The binder covers a patch of loops and short helical stretches on a DUF523 domain-containing protein from Bacillota. This surface is rich in acidic side chains, with a few basic and nonpolar ones among them.

Target sequence: MRSKKIILTSHCILNQNSVVESLARAKGAFGFVKDLVESGVGIIQLPCPEFRFLGITRKPMEKADYDNPEYRKLCQKLFMPVLEDLLVYIENGYEFCGIIGINQSPTCSISGNRGVFMEEIFKLLSSKGIEPKYFEVPEDYNDEKDSAKLFDKIKNTLGL

The starting design is an 84-residue minibinder that meets the patch mainly through its second and third helices: GDEFERRGREAYMRLLDRKDELDADPDVLEFVFRRFQRRLERTRDEYAGDPDELREKMERAVEFFEDKMRHIEEMLEEEARRRQ

The two are predicted to dock like this:
């Protein structure tokens, strides 16, 4: 039986190998991803614009370093196939539960100084009348200590 | 007060002092340290009216940063061993 529930996640939540090495917080996926899988929600992993734009050897940068028309066009291009699929799910009665992002990320933060990719994503979603719920992995999330506690918060916030 | 910034700075400087030994990029270390400093500033602003919560959040922030410095150090030590 399909859950008919969909979430979007930032790329690195499922793949910490894409993160600037000095900022990585887990070997691969964050530990709470196991709980997401077990909940039965369908997970759509977003591409990583930083990885696509600058590659695996990139150094850590701030939002201002990414905030240019070329990067924004890349972000739009990367999201369009995801948006197309999401609209099909929604038109067929599937629940879009929300987006999991990364607090304080220049690309994937949602609250406060919103990351460039999320600004483009939310703009495109809003143009389709979609205002999603969201959750952010905290800046000080410790994958060894906080995984179960974070999943409880994700579940409550996104209605999983 | 500044005990948390001092602890973080000590951890940062210990690794920075090894930068030539470990072939570390000092710009990356400085970026991570400045991000930690901004975290402390936000925490002080956010919890200014709640001394117990403020102390708890400041402790968590510096512990996270100390763990990050150890992680980076271990990573660099492994890379140095592979070059031998």
């Amino acid at each position: 039986m399909r859950s008919k529930k969909i979430i979007l996640t930032s790329h690195c939540i499922l793949n910490q190998n894409s993160v600037v090495e000095s900022l990585a917080r887990a070997k691969g996926a964050f530990g709470f991803v196991k709980d997401l899988v077990e909940s039965g929600v369908g997970i759509i992993q977003l591409p990583c614009p930083e990885f696509r734009f600058l590659g695996i050897t990139r150094k850590p940068m701030e939002k201002a370093d990414y905030d240019n028309p070329e990067y924004r066009k890349l972000c739009q291009k990367l999201f369009m196939p995801v948006l197309e699929d999401l609209l099909v799910y929604i038109e067929n009665g599937y629940e879009f539960c929300g987006i999991i992002g990364i607090n304080q990320s220049p690309t994937c933060s949602i609250s406060g100084n919103r990351g460039v990719f999320m600004e483009e994503i939310f703009k495109l979603l809003s143009s389709k009348g979609i205002e999603p719920k969201y959750f952010e992995v905290p800046e000080d999330y410790n994958d060894e200590k906080d995984s179960a506690k974070l999943f409880d918060k994700i579940k409550n916030t996104l209605g999983l | 007060g500044d005990e948390f910034e001092r602890r973080g700075r000590e951890a940062y400087m210990r690794l920075l002092d090894r930068k030539d030994e470990l072939d570390a990029d000092p710009d990356v270390l400085e970026f991570v340290f400045r991000r930690f400093q901004r975290r402390l500033e936000r925490t002080r602003d956010e919890y200014a009216g709640d001394p117990d919560e403020l102390r708890e959040k400041m402790e968590r922030a510096v512990e996270f940063f100390e763990d990050k410095m150890r992680h980076i150090e271990e990573m660099l030590e492994e890379e140095a061993r592979r070059r031998q």

All structures and binding effects described here are computed rather than measured. Every mutation is in the binder, and each mutant is compared with the template, the best design up to that point.

## G1N+V32I+Q37E+E79R

Binder Val32 grazes target Leu23, Glu79 sits near the target's like-charged Glu21, and Gly1 and Gln37 make no lasting contact. What comes of changing all four?

The set is predicted to be beneficial and becomes the template. Ile32 rests against target Leu23, while the other three hold no steady contact. Better packing and relief of repulsion are both plausible, but neither is isolated.

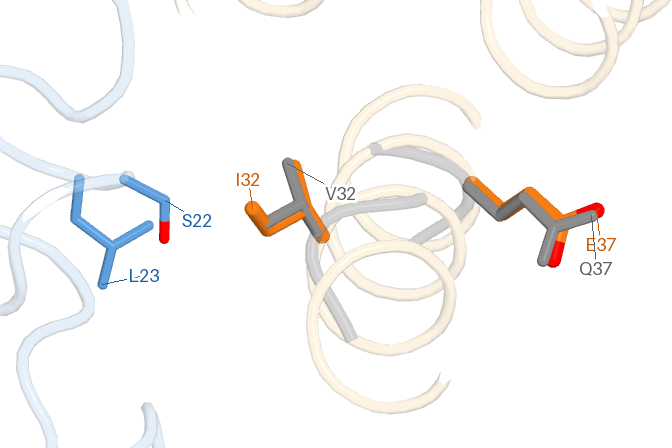
V32I and Q37E with target Ser22 and Leu23, showing old side chains in gray, new ones in orange and target residues in blue. These views use one predicted model apiece and draw its polar contacts as dashes; the description keeps to bonds found in a majority of the models.

## D25Y

Asp25, in a binder loop, forms a salt bridge with target Lys59. How does tyrosine fare there?

D25Y is predicted to be deleterious. The tyrosine lies along target Thr57, Arg58 and Lys59 and hydrogen-bonds to the Thr57 backbone, which apparently does not repay the lost charge pair.

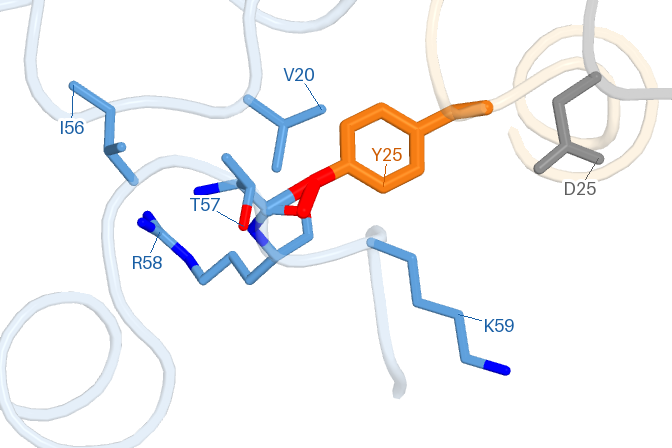
D25Y beside target Thr57, Arg58 and Lys59.

## V28E

On helix 2, Val28 touches target Lys59 and Pro60. What happens with an acid in its place?

This mutation is predicted to be beneficial and joins the template. Glu28 still touches Pro60 and adds a hydrogen bond to target Ser22, a likely source of the gain. Elsewhere, binder Phe64 reaches target Arg25, and binder Arg79 pairs with target Glu21.

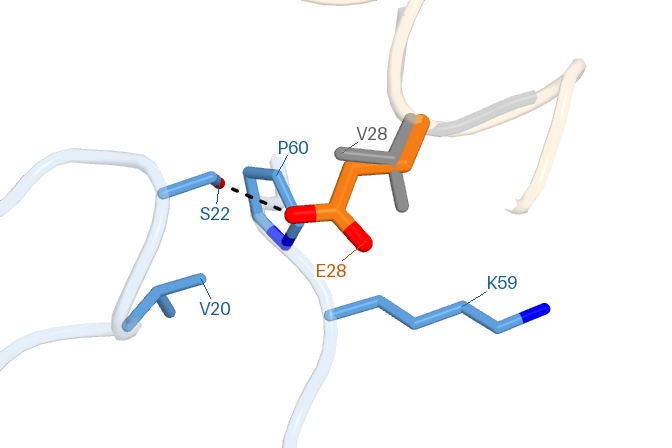
V28E with target Ser22, Lys59 and Pro60.

## F64K

Phe64, on helix 3, lies against target Arg25 and Asp140. Does lysine suit this acidic neighborhood?

The swap is predicted to be strongly deleterious. Lys64 bridges to target Asp140 and Asp146, but binder Arg60 loses its hold on Asp140. The lysine probably competes with Arg60 while also sacrificing the ring's packing.

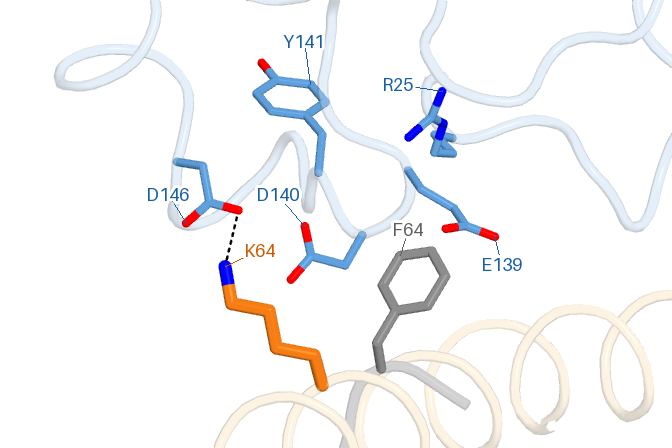
F64K among target Arg25, Asp140 and Asp146.

## M75R

Further along helix 3, Met75 covers target Glu21 and Ser22. What does arginine do here?

A deleterious effect is predicted. Arg75 hydrogen-bonds to the Glu21 backbone but leaves Ser22, and binder Arg79 loses its bridge to Glu21. Two nearby arginines may get in each other's way.

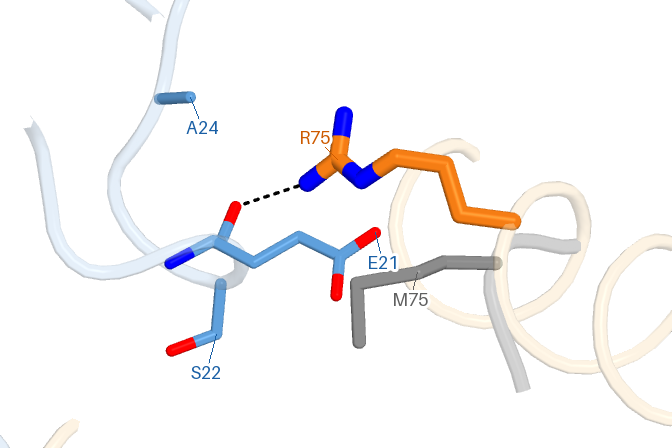
M75R near target Glu21 and Ser22.

## F31Y

The ring of Phe31, on helix 2, spans target Pro60, Met61 and Glu62. What difference does a hydroxyl make?

It is predicted to be deleterious. Tyr31 keeps those contacts and hydrogen-bonds to the Met61 backbone, while binder Phe64 slips off target Arg25. Fitting the hydroxyl may shift the binder unfavorably.

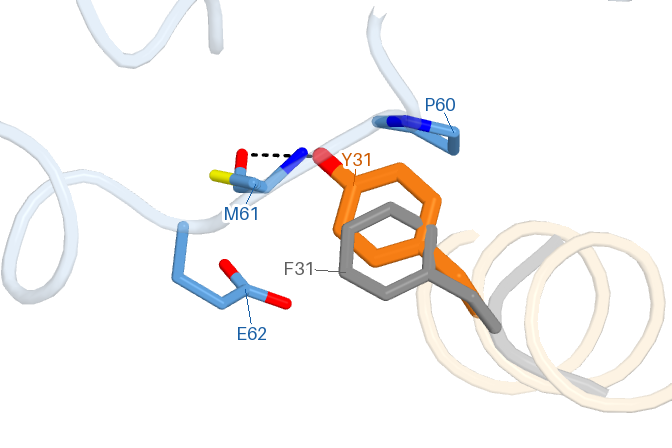
F31Y over target Pro60, Met61 and Glu62.

## I72R

Ile72, on helix 3, leans on target Ser22. How does a long, positive side chain compare?

The mutation is predicted to be strongly deleterious. Arg72 still touches Ser22 and bridges to target Glu21, but binder Arg79 loses that partner. The binder seems to give up a compact nonpolar residue merely to relocate a salt bridge.

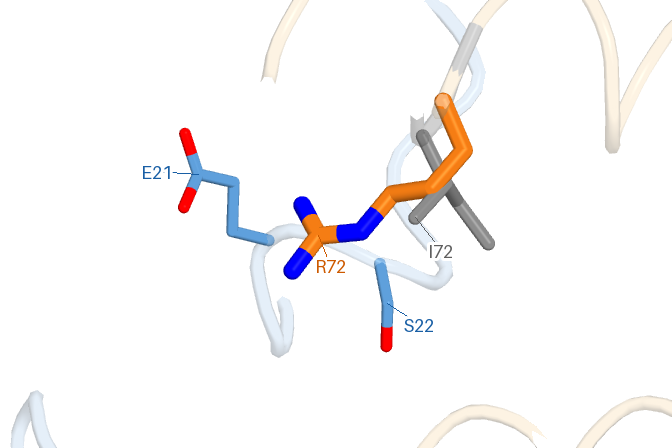
I72R with target Glu21 and Ser22.

## D25S+I32V+R39L+R42H

Binder Asp25, Arg39 and Arg42 pair with target Lys59, Asp140 and Glu139, respectively, and Ile32 contacts target Leu23. What if all four shrink?

Together the mutations are predicted to be deleterious. Those salt bridges vanish, Leu39 rests on target Glu139, and Val32 and His42 only skim the surface. Lost pairing and looser packing could both contribute.

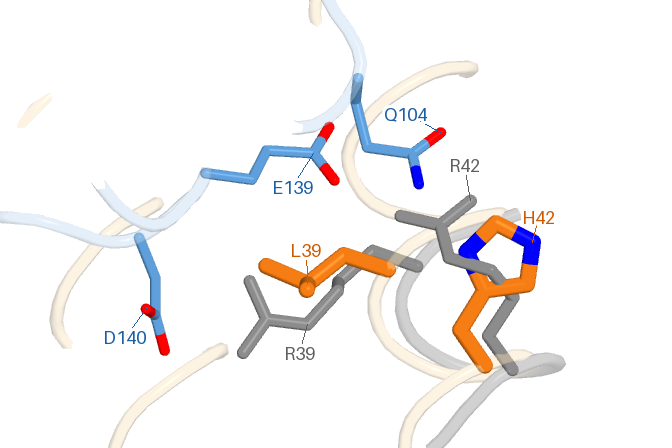
R39L and R42H facing target Gln104, Glu139 and Asp140.

## R35H

In the template, Arg35 of helix 2 only brushes target Leu23. Does histidine change anything?

R35H is predicted to be neutral and is not kept. His35 makes only glancing contact with target Glu139, suggesting that the position contributes little.

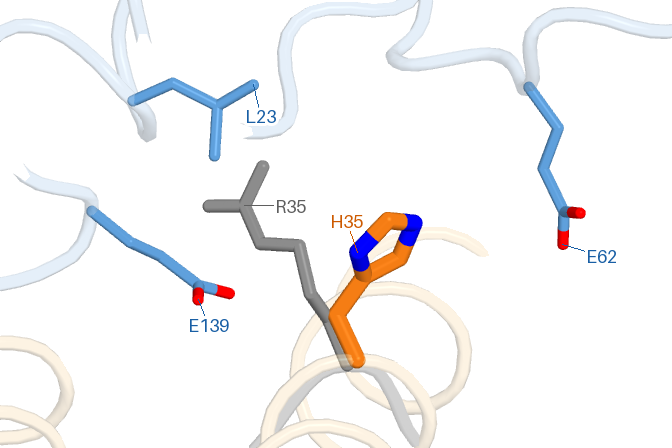
R35H with target Leu23, Glu62 and Glu139.

## F31L+R35L+R42E+R60Q

Binder Phe31 covers target Pro60 through Glu62, Arg35 brushes target Leu23, Arg42 pairs with target Glu139, and Arg60 with target Asp140 and Asp146. What follows from replacing them together?

The combination is predicted to be strongly deleterious. No reliable bound arrangement emerges, so new contacts cannot be read. Removing a ring and three positive charges while adding an acid probably suits this acidic surface poorly.

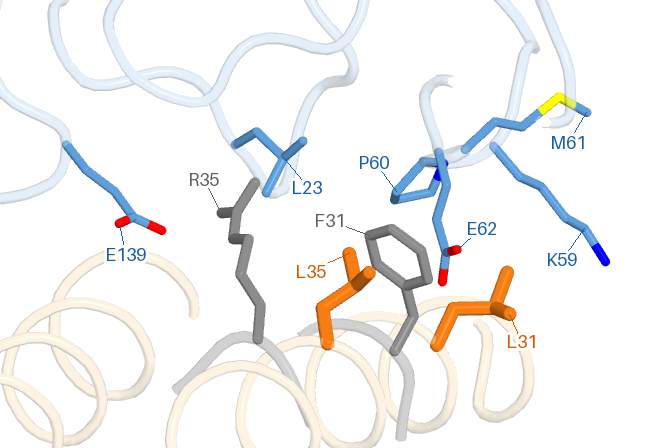
F31L and R35L with target Leu23, Pro60, Met61 and Glu62.

## I72Y

Can an aromatic ring take over from binder Ile72 against target Ser22?

Tyrosine is predicted to be deleterious. It touches the same serine, so the contacts do not explain the result. Given the arginine mutant, the site may prefer something compact and nonpolar.

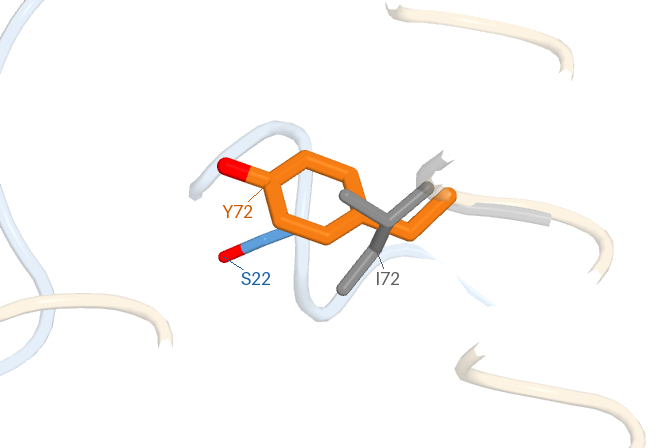
I72Y next to target Ser22.

## R39H

Arg39, on helix 2, lies against target Glu139 and Asp140, forming a salt bridge with the latter. What is the effect of histidine?

R39H is predicted to be strongly beneficial and enters the template. His39 touches both acids without the bridge, and binder Phe64 gains contact with Glu139. The shorter side chain may let this target loop settle closer to the phenylalanine.

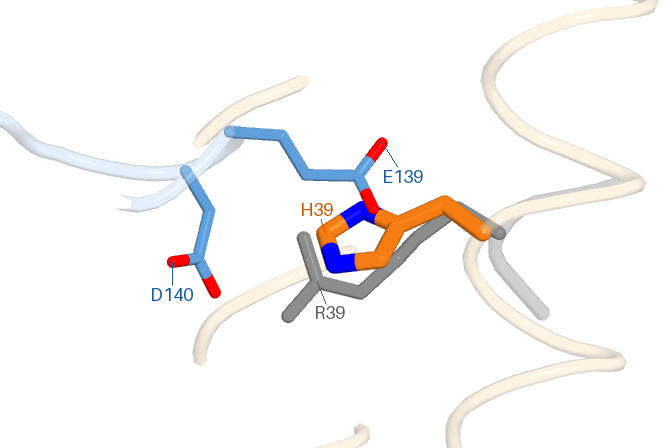
R39H beside target Glu139 and Asp140.

## E28V+I32V+H39R+R79E

Binder Glu28 now engages target Ser22, Lys59 and Pro60, Ile32 meets target Leu23, His39 rests on target Glu139 and Asp140, and Arg79 pairs with target Glu21. What if the starting residues return?

The reversal is predicted to be strongly deleterious. Position 28 loses its polar bonds, Val32 scarcely reaches Leu23, Glu79 again faces a like charge, and binder Phe64 loses target Arg25 and Glu139. Since G1N and Q37E remain, they seem insufficient to explain the earlier gains.

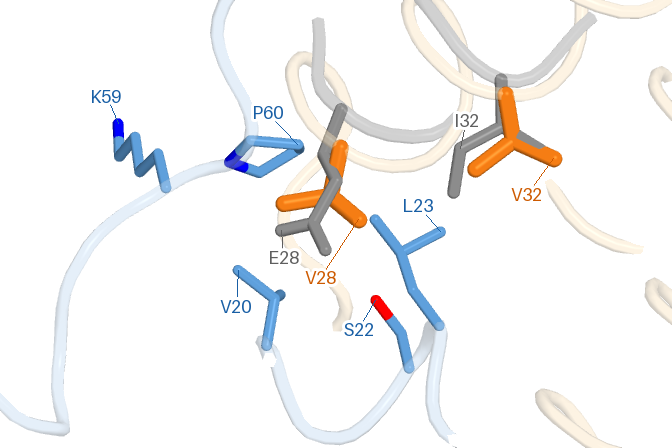
E28V and I32V with target Ser22, Leu23, Lys59 and Pro60.

## E28S+H39R+M58E+R60E

Binder Glu28 and His39 have the contacts just described, Met58 has no steady partner, and Arg60 grips target Asp140 and Asp146. How does mutating this group play out?

The prediction is strongly deleterious. Ser28 retains only target Pro60, Arg39 bridges to Asp140, and neither new glutamate engages the target. Binder Phe64 also loses much of its packing. Charge reversal at position 60 is a plausible cause, though its share cannot be separated.

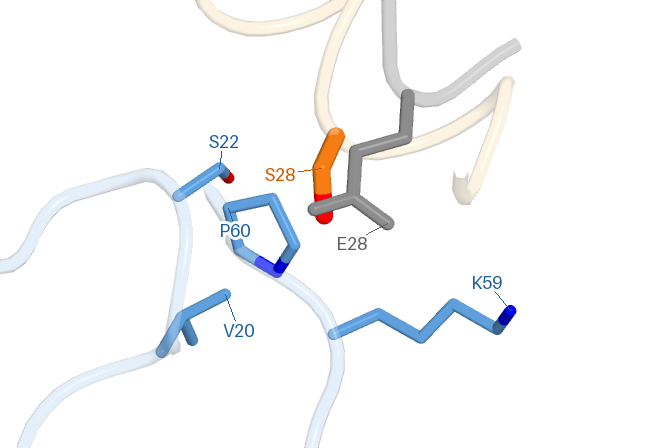
E28S near target Ser22, Lys59 and Pro60.

## R9Y

Arg9, on helix 1, makes no lasting contact with the target. Does tyrosine there matter?

The change is predicted to be neutral, and the template stands. Tyr9 also finds no partner, presumably because it lies too far from the interface.

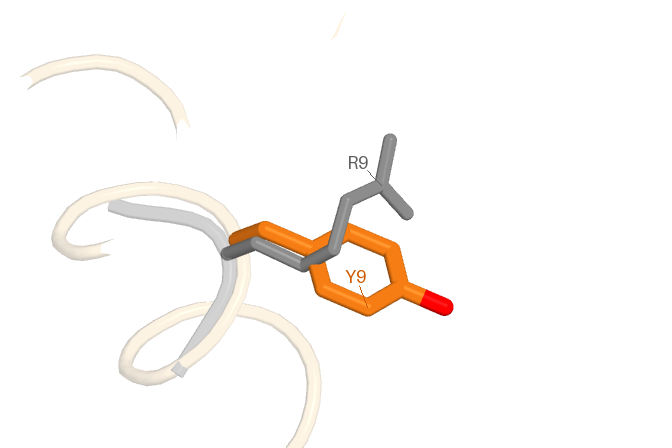
R9Y, with no target residue close enough to draw.

## What the target wants

The best design is the template established by R39H. It carries G1N+V28E+V32I+Q37E+R39H+E79R, a set predicted to be strongly beneficial relative to the start.

Final sequence: NDEFERRGREAYMRLLDRKDELDADPDELEFIFRRFERHLERTRDEYAGDPDELREKMERAVEFFEDKMRHIEEMLEERARRRQ

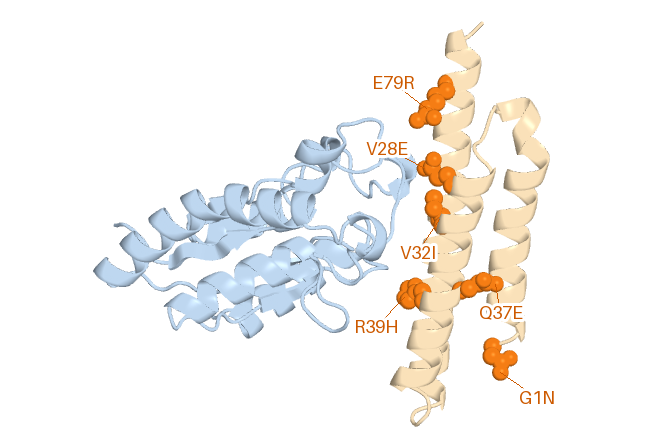
The final complex, with the target pale blue, the binder pale orange and side chains that differ from the start as orange spheres.

At the target's acidic Glu139 and Asp140 loop, the predictions favor a binder with histidine at 39 and phenylalanine at 64. Binder Arg42 and Arg60 supply salt bridges there, though they are changed only in groups. Around target Lys59 through Glu62, the favored binder has acids at 25 and 28 and an unsubstituted phenyl ring at 31, with its untested Arg38 pairing with Glu62. Along target Glu21 through Leu23, nonpolar Ile72 and Met75 are preferred in the binder, while its Ile32 and Arg79 have support only from combined mutations.

The predictions disfavor new positive residues that appear to compete for already paired acids, tyrosine at binder positions 25, 31 or 72, and combinations that put acids at 42 or 60. An added hydrogen bond or salt bridge is best judged by what happens to the contacts around it.